# Shaping a minibinder for a bacterial Hsp90 activator homologue

How can a small helical protein cover a surface where oily side chains sit among charged ones? The target, a bacterial Activator of Hsp90 ATPase homologue 1/2-like C-terminal domain-containing protein, poses this problem. Its strands carry leucine and valine beside glutamate and arginine, while its loops offer aromatic rings and prolines. A binder must bury nonpolar surface without stranding polar groups.

Target sequence: MTKDTYDLVLIRLLDAPADKLFRCWTEADLLKQWFAPKPWTTPEARLDVRPGGASSITMRSPEGQDMPNTGQYLEVVANRKLSFTDAFTGNWQPRDGQPFMVAVITFEPEGDKTRYVATVRHWSEADKKKHEEMGFHKGWGQCTDQLEALARTL

Starting binder, 65 residues: QANPEERESPSPESMMEYIEIIRKHRAGELTPEEREEAKRITREEIKNYPGLREFFEFLLSLLSQ

Structure prediction before any mutation:
């Protein structure tokens, strides 16, 4: 029996070039425009986009509650792949407590479009289900629509 | 100049395994056999993935405590 993985996956063919989509993920001023599913916003983002570089992104609810997320980049392949996790706080320093996930985003050109795959891998079935119950499919789908729309303006 | 074609990244699956090893180590759940195997693999990965050398050096140091 194949060992189970605890992945949530979004696959889209986006009508935007891979390099523009990658910029939207890696330039803080661009990321802040699309990252949070409206009516949530992203008032703060600091991105040290390199292996071992810290990421800090704050989402704000419509009610004004801030949700800070800190983590670290793992792999950075220009215009093709970005992976990151909440397991580290920067420079490979482990977080306190249990990490939640590793995300891997790939951008594969297909003509003038991009095959966009977001894979979010969790350490347990319980964490996967928690993320799913928090609305992964709807939330990431909406954010990906916002990402595509922004990338098309660049 | 470094050879760009010699650079590759571990799979997401492999990275998850390394992060899980760190979690187990911090929780006291890493078996002696897993620890020694992880150290062996980590020494090889330092050679294989220069873009993640800092990560693998950290991991080896952690496992050697």
């Amino acid at each position: 029996m194949t060992k189970d993985t605890y992945d949530l996956v979004l696959i889209r063919l986006l009508d935007a070039p891979a390099d523009k989509l990658f910029r939207c993920w890696t330039e803080a001023d661009l990321l802040k425009q699309w990252f949070a599913p409206k009516p949530w916003t992203t008032p703060e983002a600091r991105l040290d986009v390199r292996p071992g570089g810290a990421s800090s992104i704050t989402m704000r609810s419509p009610e004004g509650q801030d949700m800070p997320n800190t983590g670290q980049y793992l792999e950075v392949v220009a215009n093709r792949k970005l992976s990151f996790t909440d397991a580290f706080t920067g420079n490979w320093q482990p977080r306190d407590g249990q990490p939640f996930m590793v995300a891997v985003i790939t951008f594969e050109p297909e003509g003038d479009k991009t095959r966009y795959v977001a894979t979010v891998r969790h350490w347990s079935e319980a964490d996967k289900k928690k993320h799913e119950e928090m609305g992964f499919h709807k939330g990431w789908g909406q954010c990906t629509d916002q990402l595509e729309a922004l990338a098309r303006t660049l | 100049q470094a050879n760009p074609e010699e650079r590759e990244s571990p799979s997401p699956e492999s990275m998850m395994e390394y992060i899980e090893i760190i979690r187990k180590h911090r929780a006291g759940e890493l078996t002696p056999e897993e620890r020694e195997e992880a150290k062996r693999i980590t020494r090889e990965e330092i050679k294989n993935y220069p873009g993640l050398r800092e990560f693998f050096e950290f991991l080896l140091s952690l496992l050697s405590q």

Initially, M15, M16 and I19 in the binder's first helix cover a patch including target L74, F88, V102 and W123. Binder F55 and F58, in the third helix, lie against target W92. All structures and binding effects here are computed estimates that only experiments could confirm. Each mutant is compared with the working design, the best so far.

## E20F

In predicted binding, E20F is about level with the working design. Binder E20, in the first helix, rests against target W123 and hydrogen-bonds to it. Phenylalanine keeps the contact but cannot form that bond, while the backbone of binder M16 gains one to W123. These changes may offset each other. Glutamate stays.

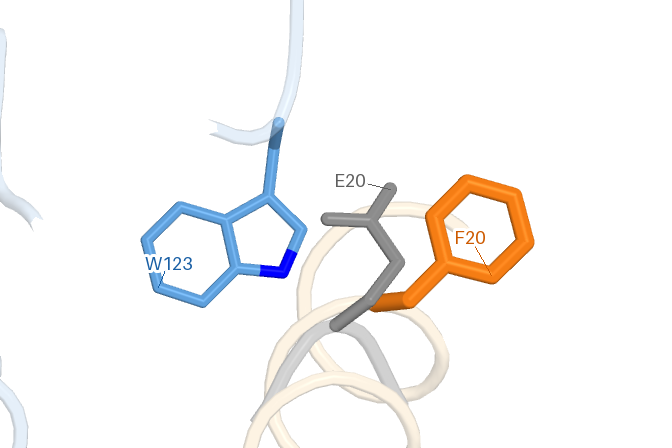
E20F beside target W123, with the old side chain gray, the new one orange and target residues blue. Dashes in these pictures mark polar contacts in a single prediction; the text counts only contacts that most of the models share.

## S9T

On this prediction, S9T would make binding stronger. The serine, in a binder loop, hydrogen-bonds to target E75; threonine instead lies against target W92, whose ring plausibly suits the added methyl group. Binder I19 also reaches target P99, and target W123 trades its contacts with binder E20 for a hydrogen bond to the backbone of binder M16. S9T is carried forward.

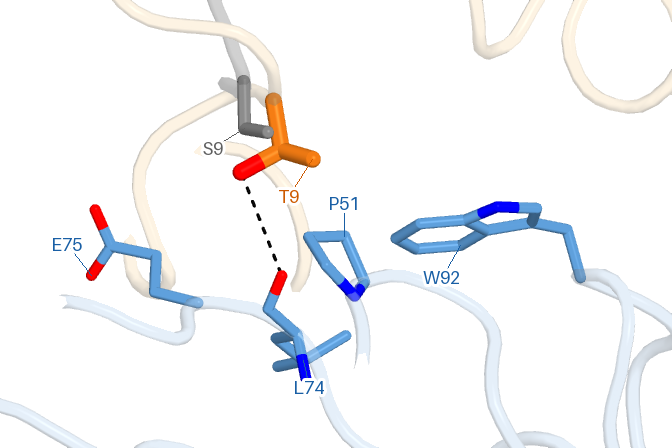
S9T with target P51, L74, E75 and W92, the old binder overlaid on the new pose.

## F55R

For the F55R mutant, the predicted strength of binding shrinks. Binder F55 nestles against target F88 and W92, whereas arginine forms a salt bridge with target E75. The binder shifts, and its M16 loses the backbone hydrogen bond to target W123. An ion pair apparently cannot repay the lost aromatic packing, so F55 stays.

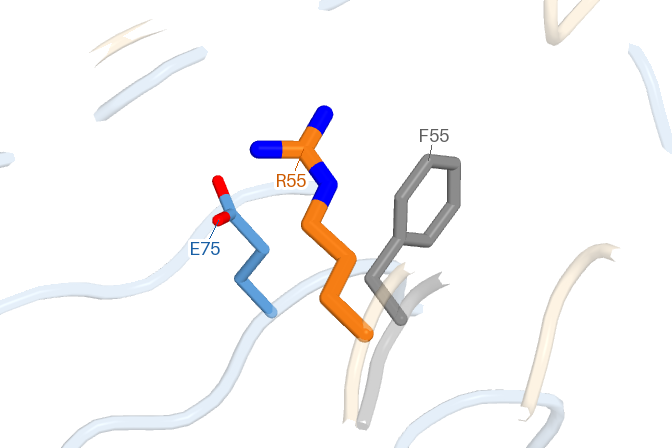
F55R with target E75, the old binder overlaid on the new pose.

## P12A

P12A brings essentially no change in modelled binding. Binder P12, early in the first helix, touches target E75 and V104. Alanine, which has the backbone NH that proline lacks, makes a backbone hydrogen bond to E75 instead. Binder E13 loses its salt bridge with target R121, perhaps cancelling the gain. The mutation is not adopted here.

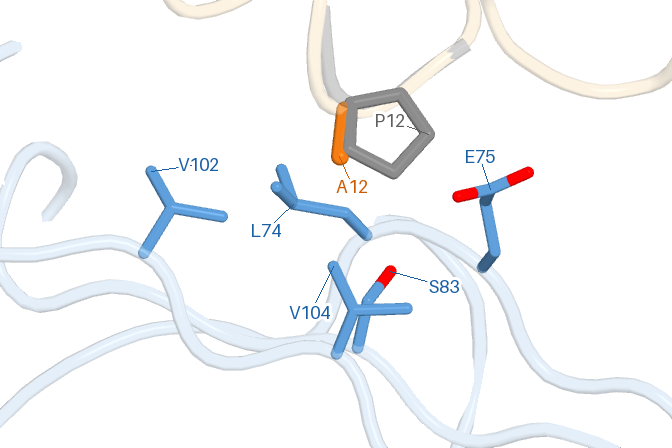
P12A among target L74, E75, S83, V102 and V104.

## S11D

By this estimate, S11D would leave binding about the same. Binder S11, in a loop, has no consistent target partner, and aspartate only grazes target E75. So marginal a contact probably keeps the like charges from mattering much. The working design is unchanged.

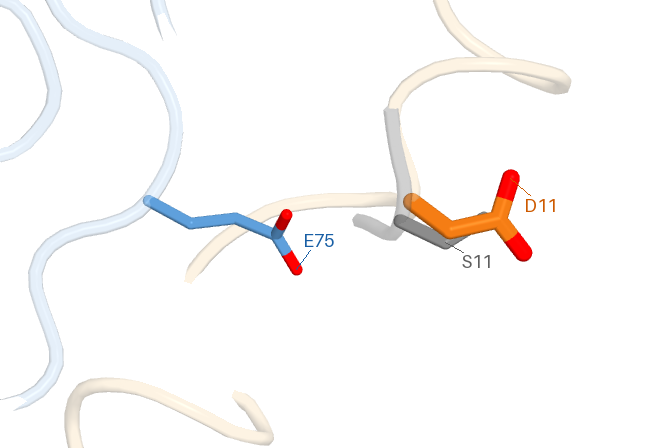
S11D and target E75.

## P12L

With P12L, the computed strength of binding falls. Leucine gives up proline's contact with target E75 and spreads across target V102, V104 and R121. The binder shifts, its I19 leaving target P99 and its M16 losing the backbone bond to target W123. Extra local packing seems to come at the expense of fit farther along the helix. P12L is dropped.

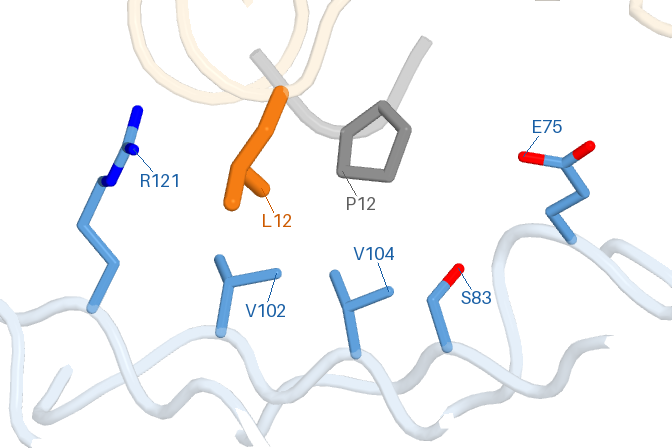
P12L among target E75, S83, V102, V104 and R121.

## I22L

I22L is a predicted improvement on the working design. At this position in the binder's first helix, both isomers touch target P94, so the contacts do not explain the gain. Leucine generally suits a helix better than beta-branched isoleucine, which may contribute. L22 joins T9 in the working design.

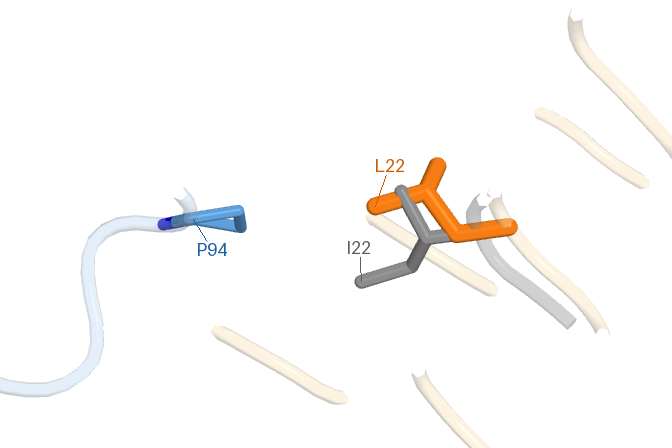
I22L beside target P94.

## E13W, E20F and F55L

Together, E13W, E20F and F55L are expected to make binding far weaker. Beforehand, binder E13 forms a salt bridge with target R121, binder E20 brushes target W123, and binder F55 meets target F88 and P94. The mutant cannot be placed reliably, so its contacts are unknown. E20F alone was neutral in the starting design, which casts suspicion on the lost charge at 13 or the lost ring at 55, but neither is isolated. All are discarded.

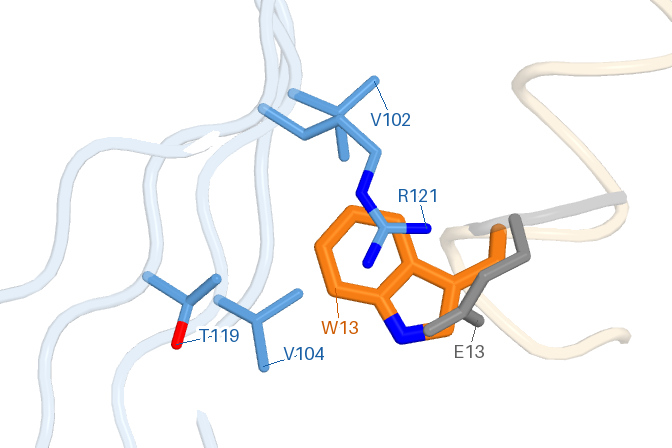
E13W with target V102, V104, T119 and R121.

## T9S

For the T9S mutant, predicted binding drops steeply. Binder T9 lies against target P51 and W92; with serine, no dependable bound arrangement emerges. Threonine's methyl group may help seat the loop. The starting design did dock with serine, however, so the size of this penalty seems to depend on the surrounding sequence. T9 stays.

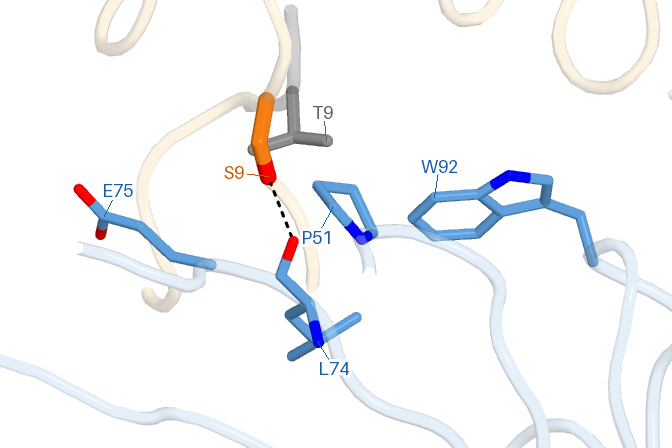
T9S with target P51, L74, E75 and W92.

## S11T, I19W and R23M

Combining S11T, I19W and R23M gives a large computed regression. In the working design, binder S11 skims target E75, binder R23 touches target Q98, and binder I19 fits among target A87, F88, P99 and W123. The mutant has no trustworthy placement. Tryptophan may be too bulky for position 19, although this combination cannot assign blame. None of the mutations is kept.

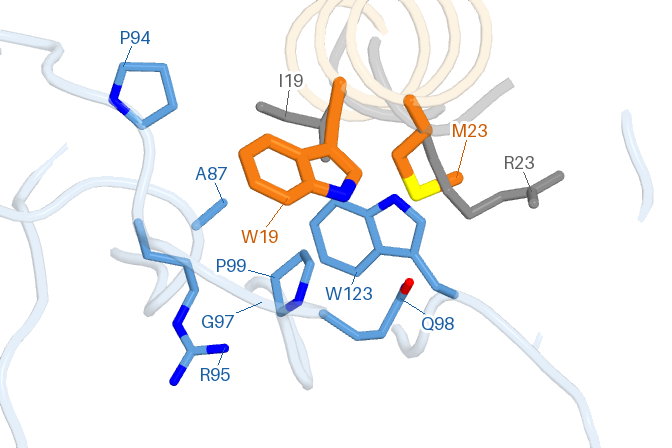
I19W and R23M with target residues including A87, Q98, P99 and W123.

## L52A

On this prediction, L52A would strengthen binding. Alanine in this binder loop keeps leucine's contact with target W92, and the backbone of neighbouring G51 now hydrogen-bonds to that tryptophan. A smaller side chain may let the loop settle closer. Binder R26 also bonds to the backbone of target R95, and binder E20 settles against target W123, though contacts with target P51 and P99 lapse. L52A is carried forward.

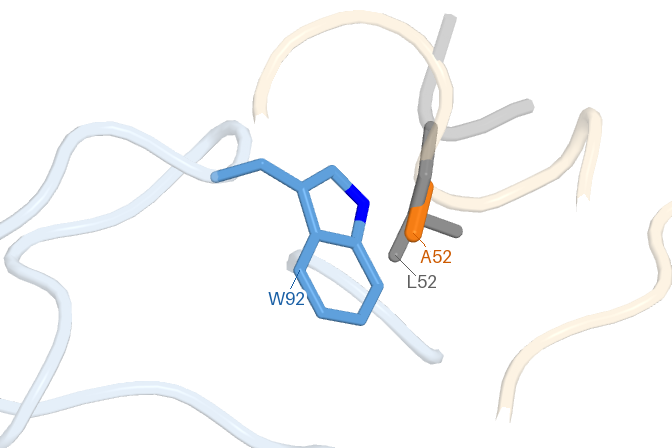
L52A beside target W92.

## E20D

For the E20D mutant, the modelled strength of binding grows. Aspartate retains the charge and the contact with target W123 on a shorter side chain. Binder T9, M15 and I19 gain contacts with target P51, L74 and P99, respectively, while binder E13 loses its salt bridge to target R121 and binder M16 leaves target H122. Better nonpolar packing may outweigh those losses. D20 enters the working design.

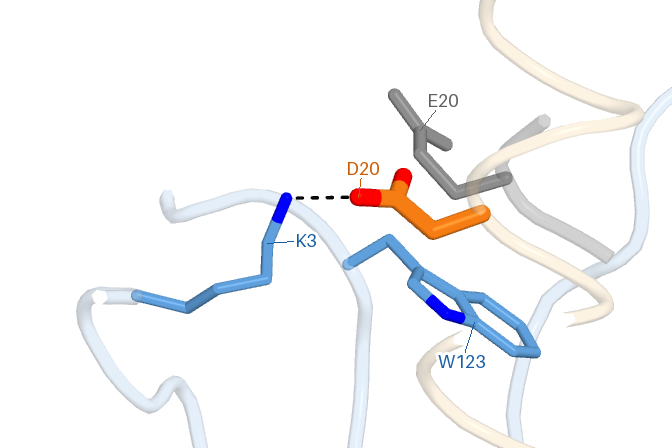
E20D with target K3 and W123.

## A52F

A52F is a severe predicted setback from the working design. Binder A52 sits against target W92, and the phenylalanine mutant finds no convincing position on the target. Given that alanine also outperforms leucine, the likely reading is that this loop position has little room. A52 stays.

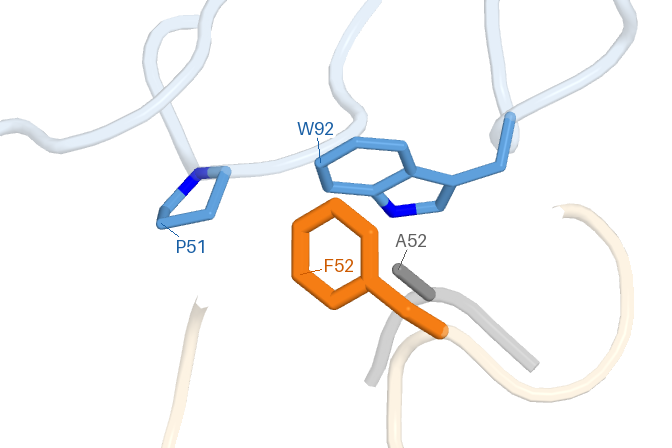
A52F with target P51 and W92, the mutant overlaid on the earlier design's pose.

## S11D in the current working design

In this background, S11D is expected to make binding little different. Aspartate again just brushes target E75, where serine had no lasting contact. Binder E54 gains a hydrogen bond to target Q93 and binder M16 meets target H122, but binder T9 leaves target P51. The exchange appears even, and the working design stands.

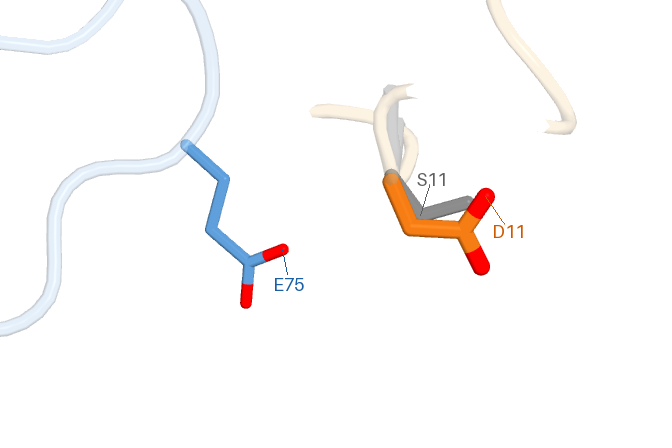
S11D beside target E75.

## T9K, K24A and A52I

With T9K, K24A and A52I, computed binding weakens greatly. Binder positions 9 and 52 both abandon target W92 for target E75 as the binder shifts, and its M15 loses target F88. K24A removes a positive charge near target K3, which should ease repulsion, but any benefit is hidden. Disrupted packing around W92 is a plausible cause, with no single mutation isolated. The set is rejected.

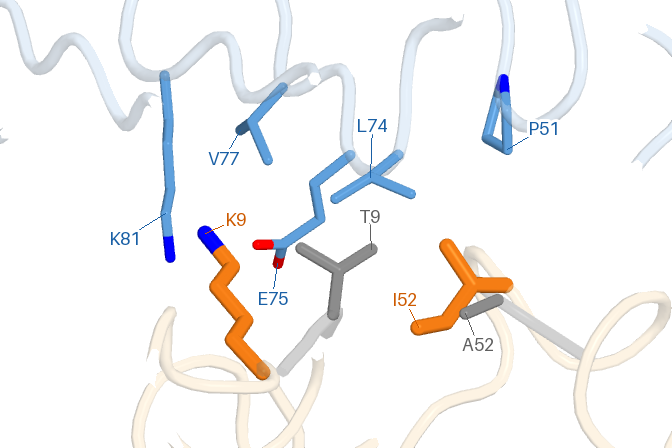
T9K and A52I with target P51, L74, E75, V77 and K81, the old binder overlaid on the new pose.

## S11D, P12A and S61A

S11D, P12A and S61A together improve on the working design in predicted binding. Binder A12 replaces proline's packing against target E75, S83 and V104 with a backbone hydrogen bond to E75, which binder D11 only grazes. Binder position 61, in the third helix, has no stable target contact either way, though alanine may favor the helix. S11D and P12A were each neutral earlier and S61A is untested alone, so the credit belongs to the combination. All three are kept.

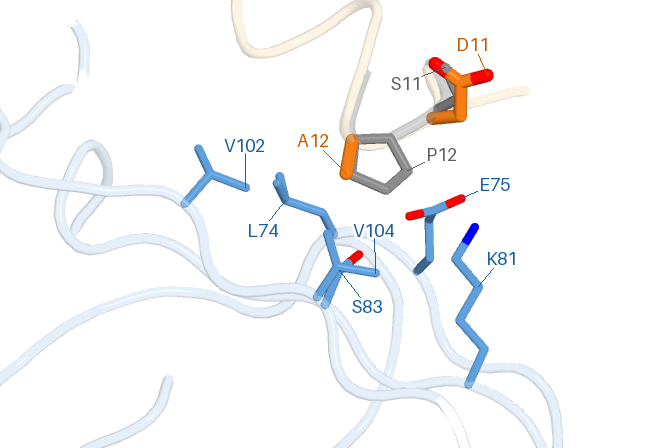
P12A and S11D with target L74, E75, K81, S83, V102 and V104.

## I19W

On this prediction, I19W would make binding far weaker. Tryptophan keeps isoleucine's contacts with target A87, P99 and W123 and reaches P94 and R95, but loses F88. The backbone bonds from binder A12 to target E75 and from binder M16 to target W123 also disappear. The large ring seems to disturb the seating of the helix, so I19 stays.

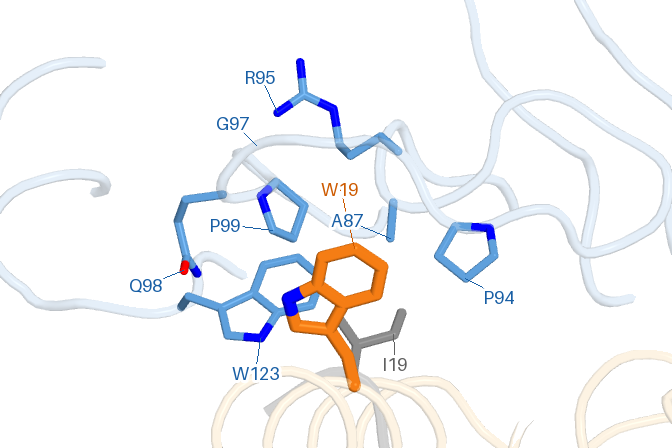
I19W among target A87, P94, R95, G97, Q98, P99 and W123.

## The final design

The best design carries S9T, S11D, P12A, E20D, I22L, L52A and S61A. It is predicted to bind far better than the start, and its interface is modelled with confidence.

Final sequence: QANPEERETPDAESMMEYIDILRKHRAGELTPEEREEAKRITREEIKNYPGAREFFEFLLALLSQ

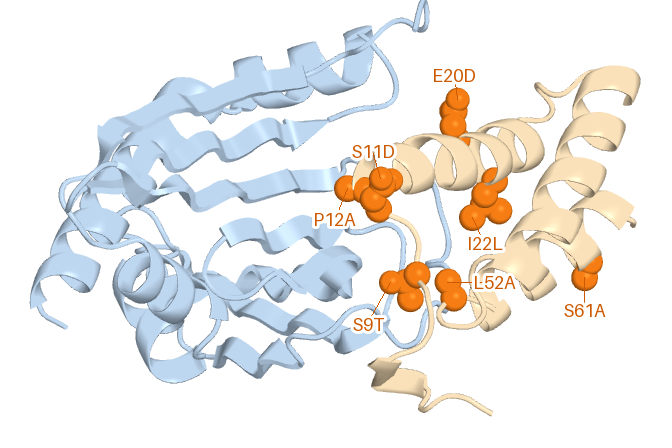
The final complex, with the target pale blue, the binder pale orange and side chains that differ from the start as orange spheres.

## What this target wants from a binder

The predictions favor a nonpolar face on the first helix. Binder M15 covers target L74, F88 and W92; binder M16 covers target V102, R121 and W123; and binder I19 fits among target A87, F88, P99 and W123. From the third helix, aromatic F55 meets target F88 and W92, while binder F58 meets target P94.

Beside the target's tryptophans, compact binder side chains are preferred: threonine at 9 and alanine at 52 against W92, and aspartate at 20 against W123. Leucine is favored over isoleucine at binder position 22, without a clear explanation from contacts.

Polar contacts complete the modelled fit. The backbones of binder A12, M16 and G51 hydrogen-bond to target E75, W123 and W92, respectively. Binder R26 bonds to the target backbone at R95 and G97, and binder E17 pairs with target K3.

The predictions argue against enlarging binder position 12 to leucine, 19 to tryptophan or 52 to phenylalanine, against trimming T9 to serine, and against exchanging the F55 ring for arginine. On this surface, a new contact appears worthwhile only if the rest of the binder remains well seated.